The target is the queuosine biosynthesis protein QueD from Methanobrevibacter.

Target sequence: MLTLVSEHRIYGCHKLKDQGGKCTQWHGHQYRVILTLQAPYKDLDYRNMIMDTYDIEAIFNEFIGVDHLNLNEFMDSENPTMEEMSKFFYDGLKDKIECLVSVGVYETPETGVTYTPME

Starting minibinder sequence: GPYKNYDFKSLEEAIEALKSANSNYEFKGIEYSASKLGLSDKEFMELWYHILKYMKKKGVEFQ

Predicted starting complex, target first:
């Protein structure tokens, strides 16, 4: 099995409606979005790739649309947390990025959530 | 604290301060201090756009 890890950066702001007192105002992050693909070595394409990383970048950028997001509007969510983001991005990308197994979303270098679907 | 403190009286003051910011400490400080102005959603999105513009121009990672 081969694992391809593709890191993308987006700038998002959000307002969390029901969080305890301190984070009810708009604030922004530079999020790291980690796309993880897996495929058997025998399934490499004619260029010996799981997927061309230029294609991954293009698909991700088309999904995001712009590099500065109002996450509440983009996701139609009152509480766009890392947990919701990771699943939302997975669901939006799974049919466009073959072999996608998980999406990770990090608000800081230290803190992130990874969504892996139960299959 | 972990961010620089500012005492802004308006959105315009916060945007002006971005011109002198050179670090995450300063950019996050401006964002946090401006949040105390009670900005509308539209006003905050204007500030956020300017933060990103200056941060990218100066090569600073926003944390």
């Amino acid at each position: 099995m081969l694992t391809l890890v593709s890191e993308h950066r987006i700038y998002g702001c959000h307002k969390l409606k029901d969080q305890g007192g301190k984070c009810t105002q708009w604030h922004g992050h530079q999020y790291r979005v980690i796309l993880t693909l897996q495929a058997p070595y025998k399934d490499l394409d004619y260029r010996n790739m799981i997927m061309d990383t230029y294609d991954i970048e293009a698909i991700f950028n088309e999904f995001i649309g712009v590099d500065h997001l109002n996450l509440n509007e983009f996701m139609d969510s009152e509480n766009p947390t890392m947990e919701e983001m990771s699943k939302f991005f997975y669901d939006g990308l799974k049919d466009k990025i073959e072999c996608l197994v998980s999406v990770g979303v990090y608000e800081t270098p230290e803190t992130g959530v990874t969504y892996t679907p139960m299959e | 604290g972990p961010y620089k403190n500012y005492d802004f009286k308006s959105l315009e003051e916060a945007i002006e301060a971005l011109k002198s910011a050179n670090s995450n400490y300063e950019f996050k400080g401006i964002e946090y201090s401006a949040s105390k102005l009670g900005l509308s959603d539209k006003e905050f999105m204007e500030l956020w756009y300017h933060i990103l513009k200056y941060m990218k121009k100066k090569g600073v990672e926003f944390q």

Every structure and every effect on binding that follows is computed, not measured.

## Step 1: Position 48

We begin in the binder's third helix, swapping tryptophan 48 to phenylalanine. By our prediction, this variant probably binds about as strongly as the starting design. The side chain stays aromatic but shrinks, and since neither version can be placed reliably on the target, we have no contacts to compare. The start remains our incumbent, the design to beat.

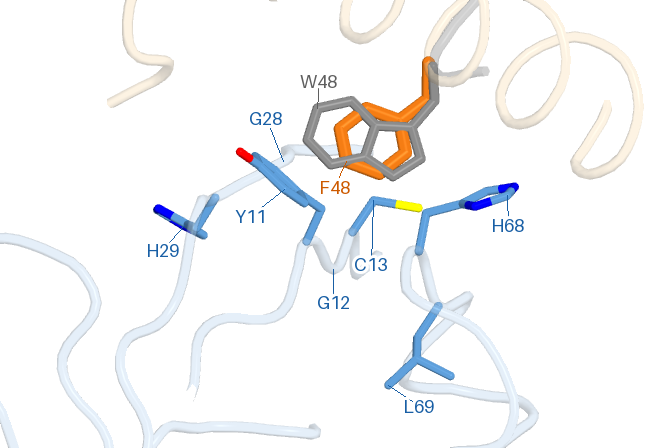
Binder tryptophan 48 to phenylalanine, with the old side chain in gray, the new one in orange, and target residues including Tyr11, Cys13 and His68 in blue. These views use one predicted model apiece and draw its polar contacts as dashes; some don't hold up in repeat predictions, and the text doesn't count them.

## Step 2: Position 41

In the same helix, we change aspartate 41 to isoleucine. This variant should, as modelled, bind about as well as the incumbent. A negative charge gives way to a branched hydrocarbon, but the binder's position is still uncertain, so we learn little about the site. Aspartate stays.

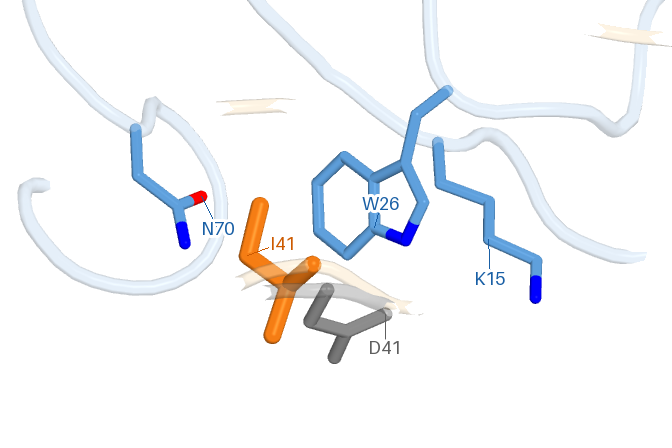
Binder aspartate 41 to isoleucine, with target Lys15, Trp26 and Asn70.

## Step 3: Position 45

One turn along, we swap methionine 45 to arginine. Our model estimates that this diminishes binding. Perhaps a charge is unwelcome where a flexible nonpolar chain used to be, though without a trustworthy complex that is only a guess. We keep methionine.

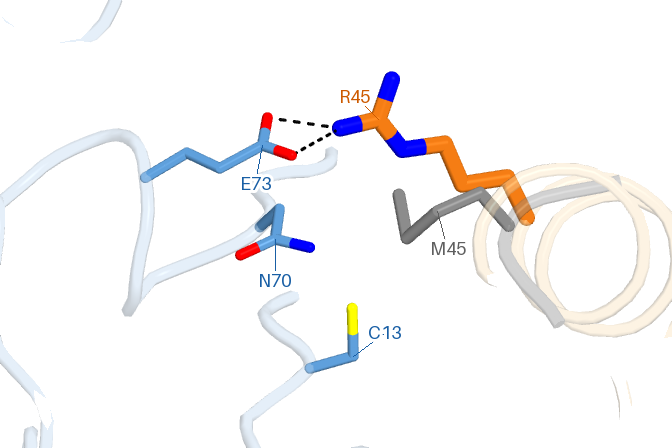
Binder methionine 45 to arginine, with target Cys13, Asn70 and Glu73.

## Step 4: Position 56

Near the end of the third helix, we try lysine 56 to histidine. The prediction is that it probably binds about as strongly as the incumbent. A long, positive side chain becomes a shorter, mostly neutral ring, and neither gives a dependable docking. Lysine stays.

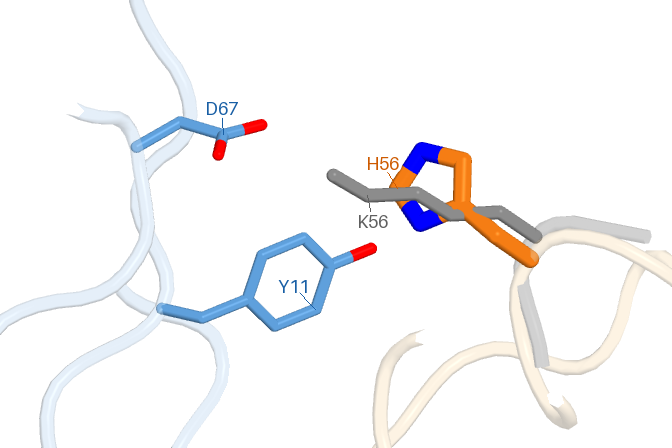
Binder lysine 56 to histidine, with target Tyr11 and Asp67.

## Step 5: Position 56 again

Now take lysine 56 to glutamine, which is polar but uncharged. This variant is expected to bind about as well as the incumbent, so we leave it behind. With the binding geometry still unresolved, these ties cannot tell us what lysine would contribute in a well-seated binder.

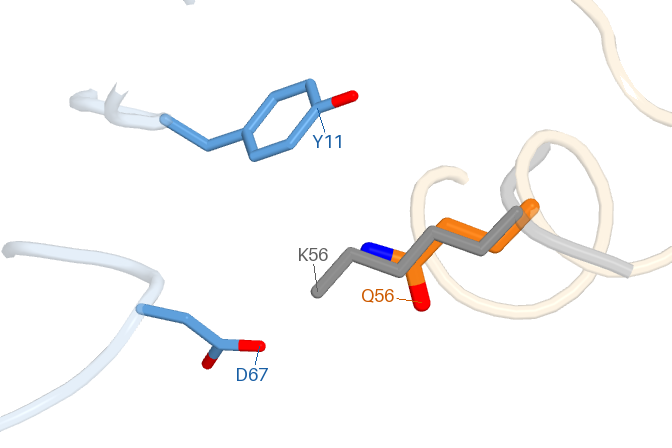
Binder lysine 56 to glutamine, with target Tyr11 and Asp67.

## Step 6: Position 55

Next door, we swap methionine 55 to leucine. Our model estimates that this boosts binding. We now get a credible complex, in which the binder's Leu55 rests against Tyr11, on a strand of the target. Leucine is branched and less flexible than methionine, so it may offer that aromatic ring a better-defined nonpolar surface. This variant becomes the incumbent.

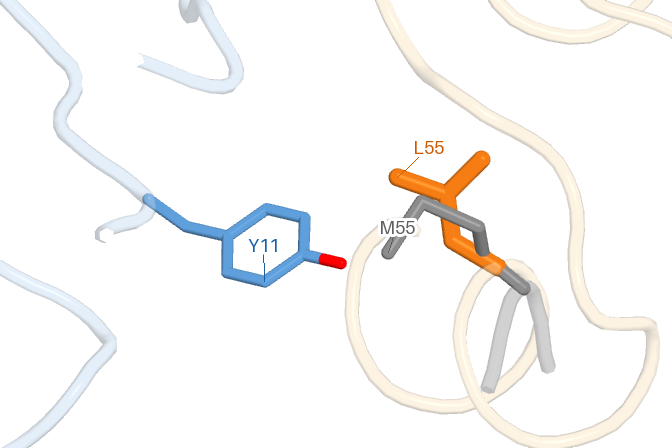
Binder methionine 55 to leucine, with target Tyr11.

## Step 7: Position 35

Over in the second helix, we change serine 35 to glutamine. In the calculation, this variant probably binds about as strongly as the incumbent. Both side chains touch the target's Gln25, and the longer glutamine adds a hydrogen bond to the backbone of target Trp26. Elsewhere, binder Tyr32 gains a hydrogen bond to target Lys22, while binder Met45 loses touch with target Asn70. The gains and the loss may offset each other. We keep serine.

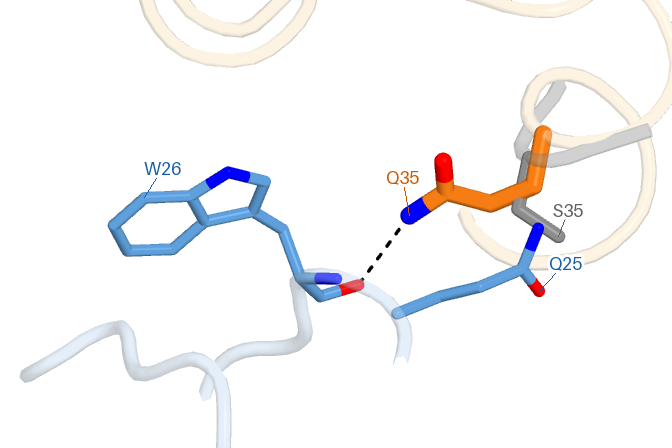
Binder serine 35 to glutamine, with target Gln25 and Trp26.

## Step 8: Back to position 55

In the third helix, we try leucine 55 to tyrosine. This variant should, by prediction, bind less tightly than the incumbent. Where leucine lies against the target's Tyr11, tyrosine leaves the binder's placement uncertain again. A plausible reading is that a large ring with a polar tip fits poorly where a compact aliphatic group sits comfortably. Leucine stays.

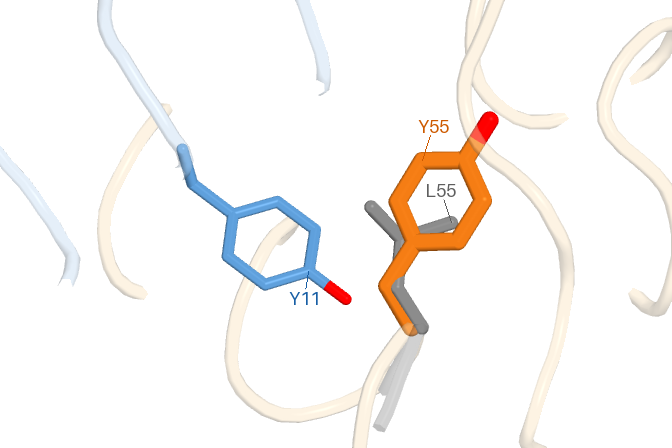
Binder leucine 55 to tyrosine, with target Tyr11.

## Step 9: Positions 31 and 48

Here we pair glutamate 31 to glutamine, in the second helix, with tryptophan 48 to phenylalanine, in the third. Our model estimates that the pair diminishes binding. Gln31 keeps glutamate's hydrogen bond to the backbone of target Gly28 but no longer leans on target His27. Phe48, like tryptophan, covers the target's Tyr11, Gly12, Cys13 and Gly28, and binder Asp41 gains a salt bridge to target Lys15. The lost His27 contact may matter, but this step cannot separate the swaps. Neither is carried forward.

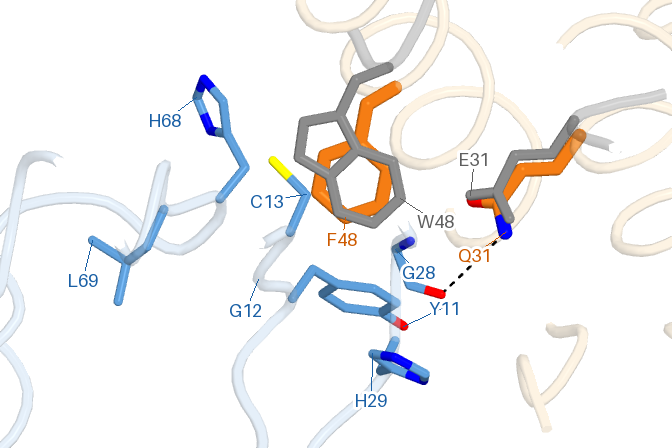
Binder tryptophan 48 to phenylalanine and glutamate 31 to glutamine, with target residues including Tyr11, Gly12, Cys13 and Gly28.

## Step 10: Positions 55 and 61

Now we combine leucine 55 to valine with glutamate 61 to aspartate, in the loop after the third helix. The prediction is that this variant probably binds more strongly. Both side chains get shorter. Val55 only grazes the target's Tyr11, where leucine made fuller contact. Glutamate's salt bridge to target Arg9 is gone, and Asp61 just brushes that arginine and target Gln30. These thinner contacts do not explain the gain, and we cannot credit either swap alone. Both enter the incumbent.

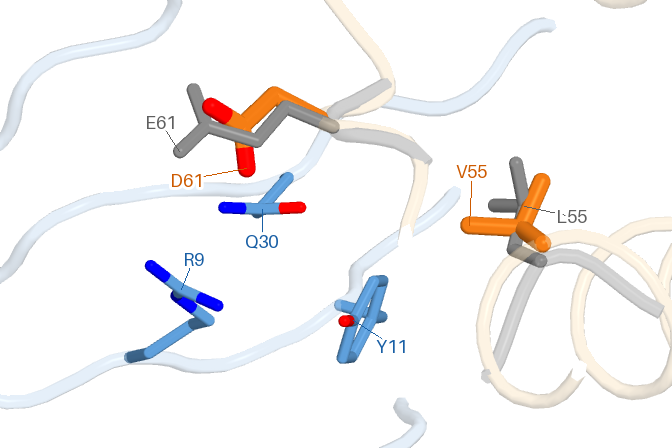
Binder glutamate 61 to aspartate and leucine 55 to valine, with target Arg9, Tyr11 and Gln30.

## Step 11: Back to position 35

On this new background, we repeat serine 35 to glutamine. The variant is expected to bind about as well as the incumbent. Once more, glutamine preserves the contact with target Gln25 and reaches the backbone of target Trp26. That hydrogen bond may simply replace one made with water, for little net benefit. Serine stays.

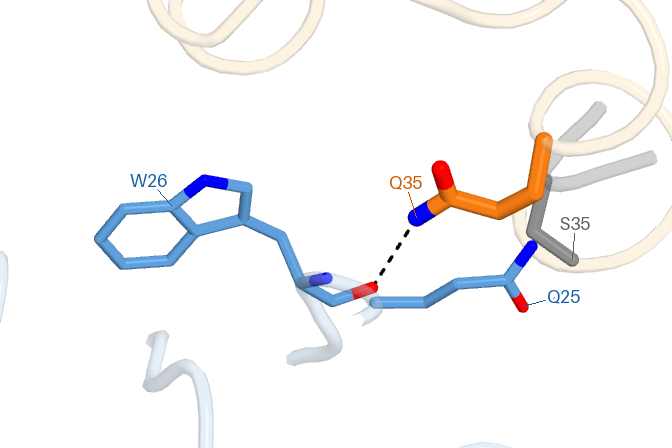
Binder serine 35 to glutamine, with target Gln25 and Trp26.

## Step 12: Back to position 48

Next comes tryptophan 48 to phenylalanine on its own. Our model estimates that binding hardly changes. Either ring lies across the target's Tyr11, Gly12, Cys13 and Gly28, and since glycines leave the backbone exposed, a flat aromatic face plausibly suits this patch. Binder Asp61 gains a hydrogen bond to target Gln30, while binder Met45 and Leu52 part from target Trp26 and His68, respectively. The tie points toward glutamate 31 to glutamine as the trouble in step 9, although the background differs. We keep tryptophan.

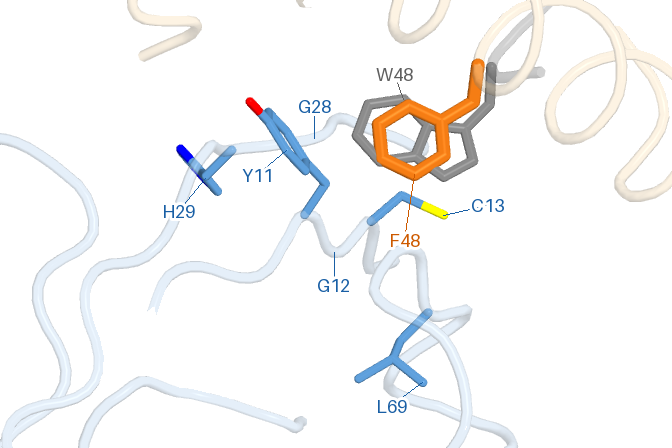
Binder tryptophan 48 to phenylalanine, with target residues including Tyr11, Gly12, Cys13 and Gly28.

## Step 13: Position 63

At the binder's C terminus, we swap glutamine 63 to methionine. As computed, this variant probably binds about as strongly as the incumbent. Both residues sit against the target's Pro109. A hydrogen bond from the backbone of residue 63 to target His29 disappears, and one forms between binder Asp61 and target Gln30. The chain end seems tolerant of either chemistry, and glutamine stays.

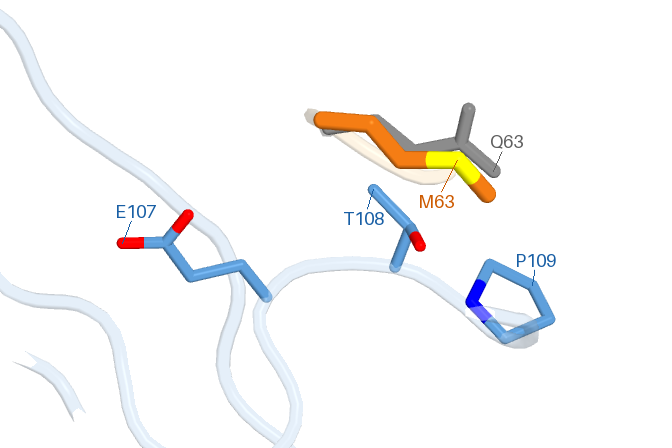
Binder glutamine 63 to methionine, with target Glu107, Thr108 and Pro109.

## Step 14: Back to position 41

Early in the third helix, we change aspartate 41 to alanine. This variant should, as modelled, bind less tightly than the incumbent. Aspartate both touches the target's Trp26 and hydrogen-bonds to it, whereas alanine can only touch. Binder Met45 also loses target Cys13 and Trp26, and binder Tyr32 loses target Lys22. The hydrogen bond may help seat this whole region. Isoleucine cannot form it either, but its tie in step 2 came without a defined interface to disturb. We keep aspartate.

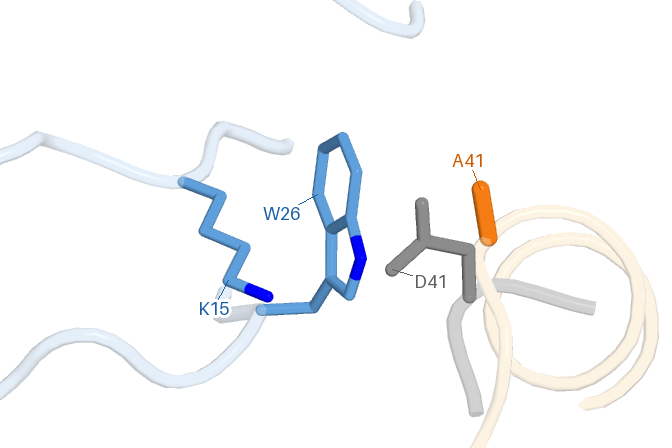
Binder aspartate 41 to alanine, with target Lys15 and Trp26.

## Step 15: Position 52

Farther along that helix, we swap leucine 52 to valine. Our model estimates that this boosts binding by a large margin. Valine keeps leucine's contacts with the target's Tyr11 and His68 and adds Asp67. The binder's Trp48 and Tyr49 now meet target His68 too, and Trp48 hydrogen-bonds to the backbone of target Leu69. In exchange, binder Tyr32 leaves target Lys22, and the backbone of binder Gln63 loses its bond to target His29.

How can a smaller residue reach more of the target? The likely answer is that trimming it lets the helix settle closer to the target loop running from Asp67 to Leu69. This variant becomes the incumbent.

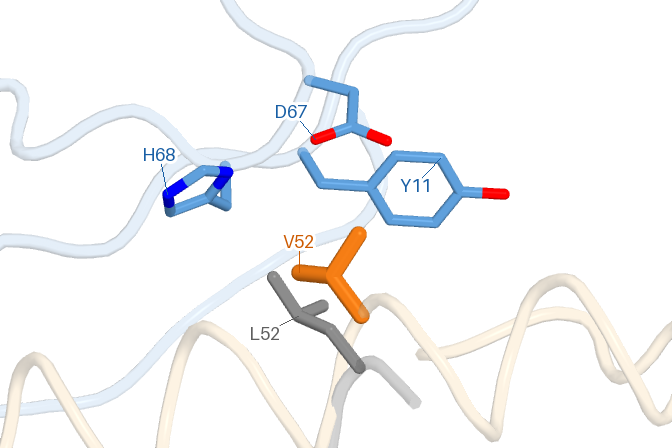
Binder leucine 52 to valine, with target Tyr11, Asp67 and His68.

## Step 16: Position 52 again

At the same site, we try valine 52 to glutamate. The prediction is that it probably binds far less strongly. Glutamate still meets the target's Tyr11, Asp67 and His68, and even hydrogen-bonds to the His68 backbone, but it puts a negative charge beside that of Asp67. The hydrogen bonds from binder Trp48 to target Leu69 and from binder Asp61 to target Gln30 both vanish. Repulsion, perhaps together with the extra length, seems to spoil the close fit. Valine stays.

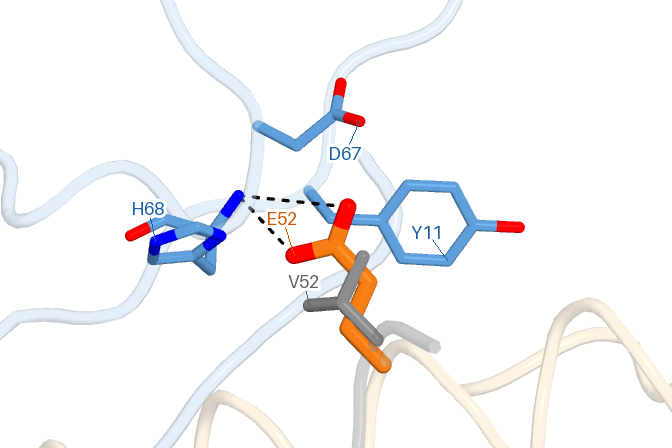
Binder valine 52 to glutamate, with target Tyr11, Asp67 and His68.

## Step 17: Position 62

In the binder's terminal loop, we change phenylalanine 62 to arginine. This variant is expected to bind less tightly than the incumbent. Phenylalanine lies over the target's Gly28 and His29 and pairs backbone to backbone with Gln30 on that strand. Arginine retains another hydrogen bond from its backbone to Gln30 and adds one to the Gly28 backbone, but gives up the packing and the backbone pairing. Binder Asp61 loses its bond to Gln30 as well. The ring may be what holds this loop against the strand, and we keep it.

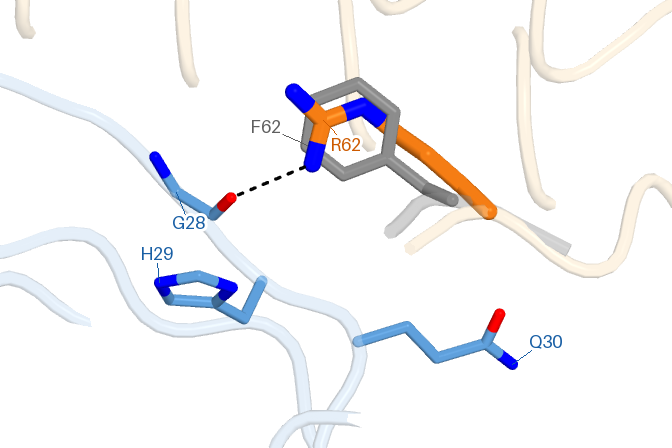
Binder phenylalanine 62 to arginine, with target Gly28, His29 and Gln30.

## Step 18: Positions 48 and 55

Back in the third helix, we combine tryptophan 48 to phenylalanine with valine 55 to alanine. Our model estimates that together they diminish binding. Phe48 covers the same target surface but lacks tryptophan's ring NH, and the hydrogen bond to target Leu69 goes. Val55 rests on target Tyr11 in the incumbent, while alanine scarcely reaches it.

The binder's Met45 and Val52 also lose target Trp26 and Asp67, respectively, and binder Asp61 loses its bond to target Gln30, though the backbone of binder Gln63 regains target His29. Either swap could be responsible, and we adopt neither.

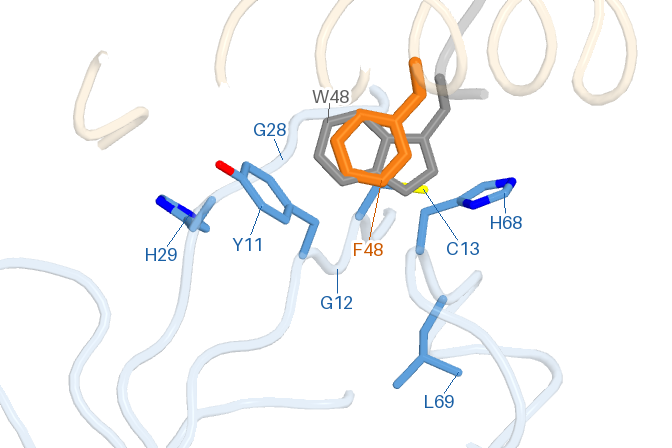
Binder tryptophan 48 to phenylalanine, with target residues including Tyr11, Gly28, His68 and Leu69.

## What QueD wants from a binder

The best design overall is the one from step 15, predicted to bind far better than the start. Its net changes are leucine 52 to valine, methionine 55 to valine and glutamate 61 to aspartate.

Final minibinder sequence: GPYKNYDFKSLEEAIEALKSANSNYEFKGIEYSASKLGLSDKEFMELWYHIVKYVKKKGVDFQ

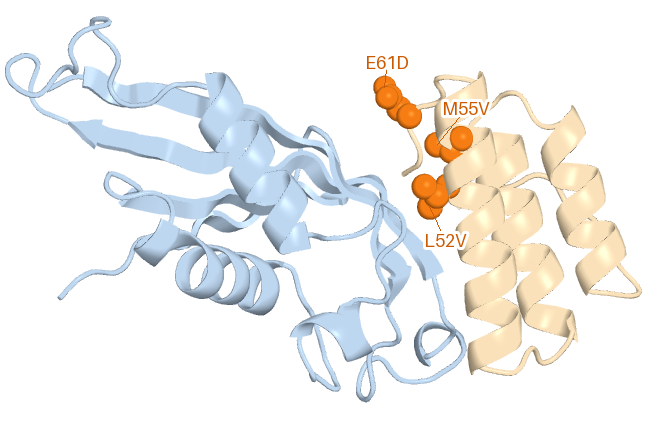
The whole final complex, with the target in pale blue, the binder in pale orange, and the side chains that differ from the start as orange spheres.

The predictions favor an interface built on the largely nonpolar face of the binder's third helix. At its center, position 48 wants an aromatic ring over the target's Tyr11, Gly12, Cys13 and Gly28. Phenylalanine ties when tried alone on earlier backgrounds, but tryptophan also bonds to target Leu69 in the final complex. Around it, binder Phe44 and Met45 cover target Cys13 and Trp26, and binder Tyr49 meets target His68. Positions 52 and 55, against target Tyr11, do best with compact, branched hydrocarbons, and the evidence is clearest for valine at 52.

Polar contacts surround this core. Binder Asp41 hydrogen-bonds to target Trp26, and binder Lys28 and Glu31 to the backbone of target Gly28. In the final complex, the binder's Lys56 and Asp61 form salt bridges with the target's Asp67 and Arg9, respectively, while binder Phe62 lays its ring and backbone along the target strand from Gly28 to Gln30.

Above all, the predictions argue against a negative charge at binder position 52. They also disfavor tyrosine at 55, arginine at 45 or 62, and alanine at 41, and they give no clear reward for an extra hydrogen bond from position 35. What they favor most is a close fit, even when that takes a smaller side chain.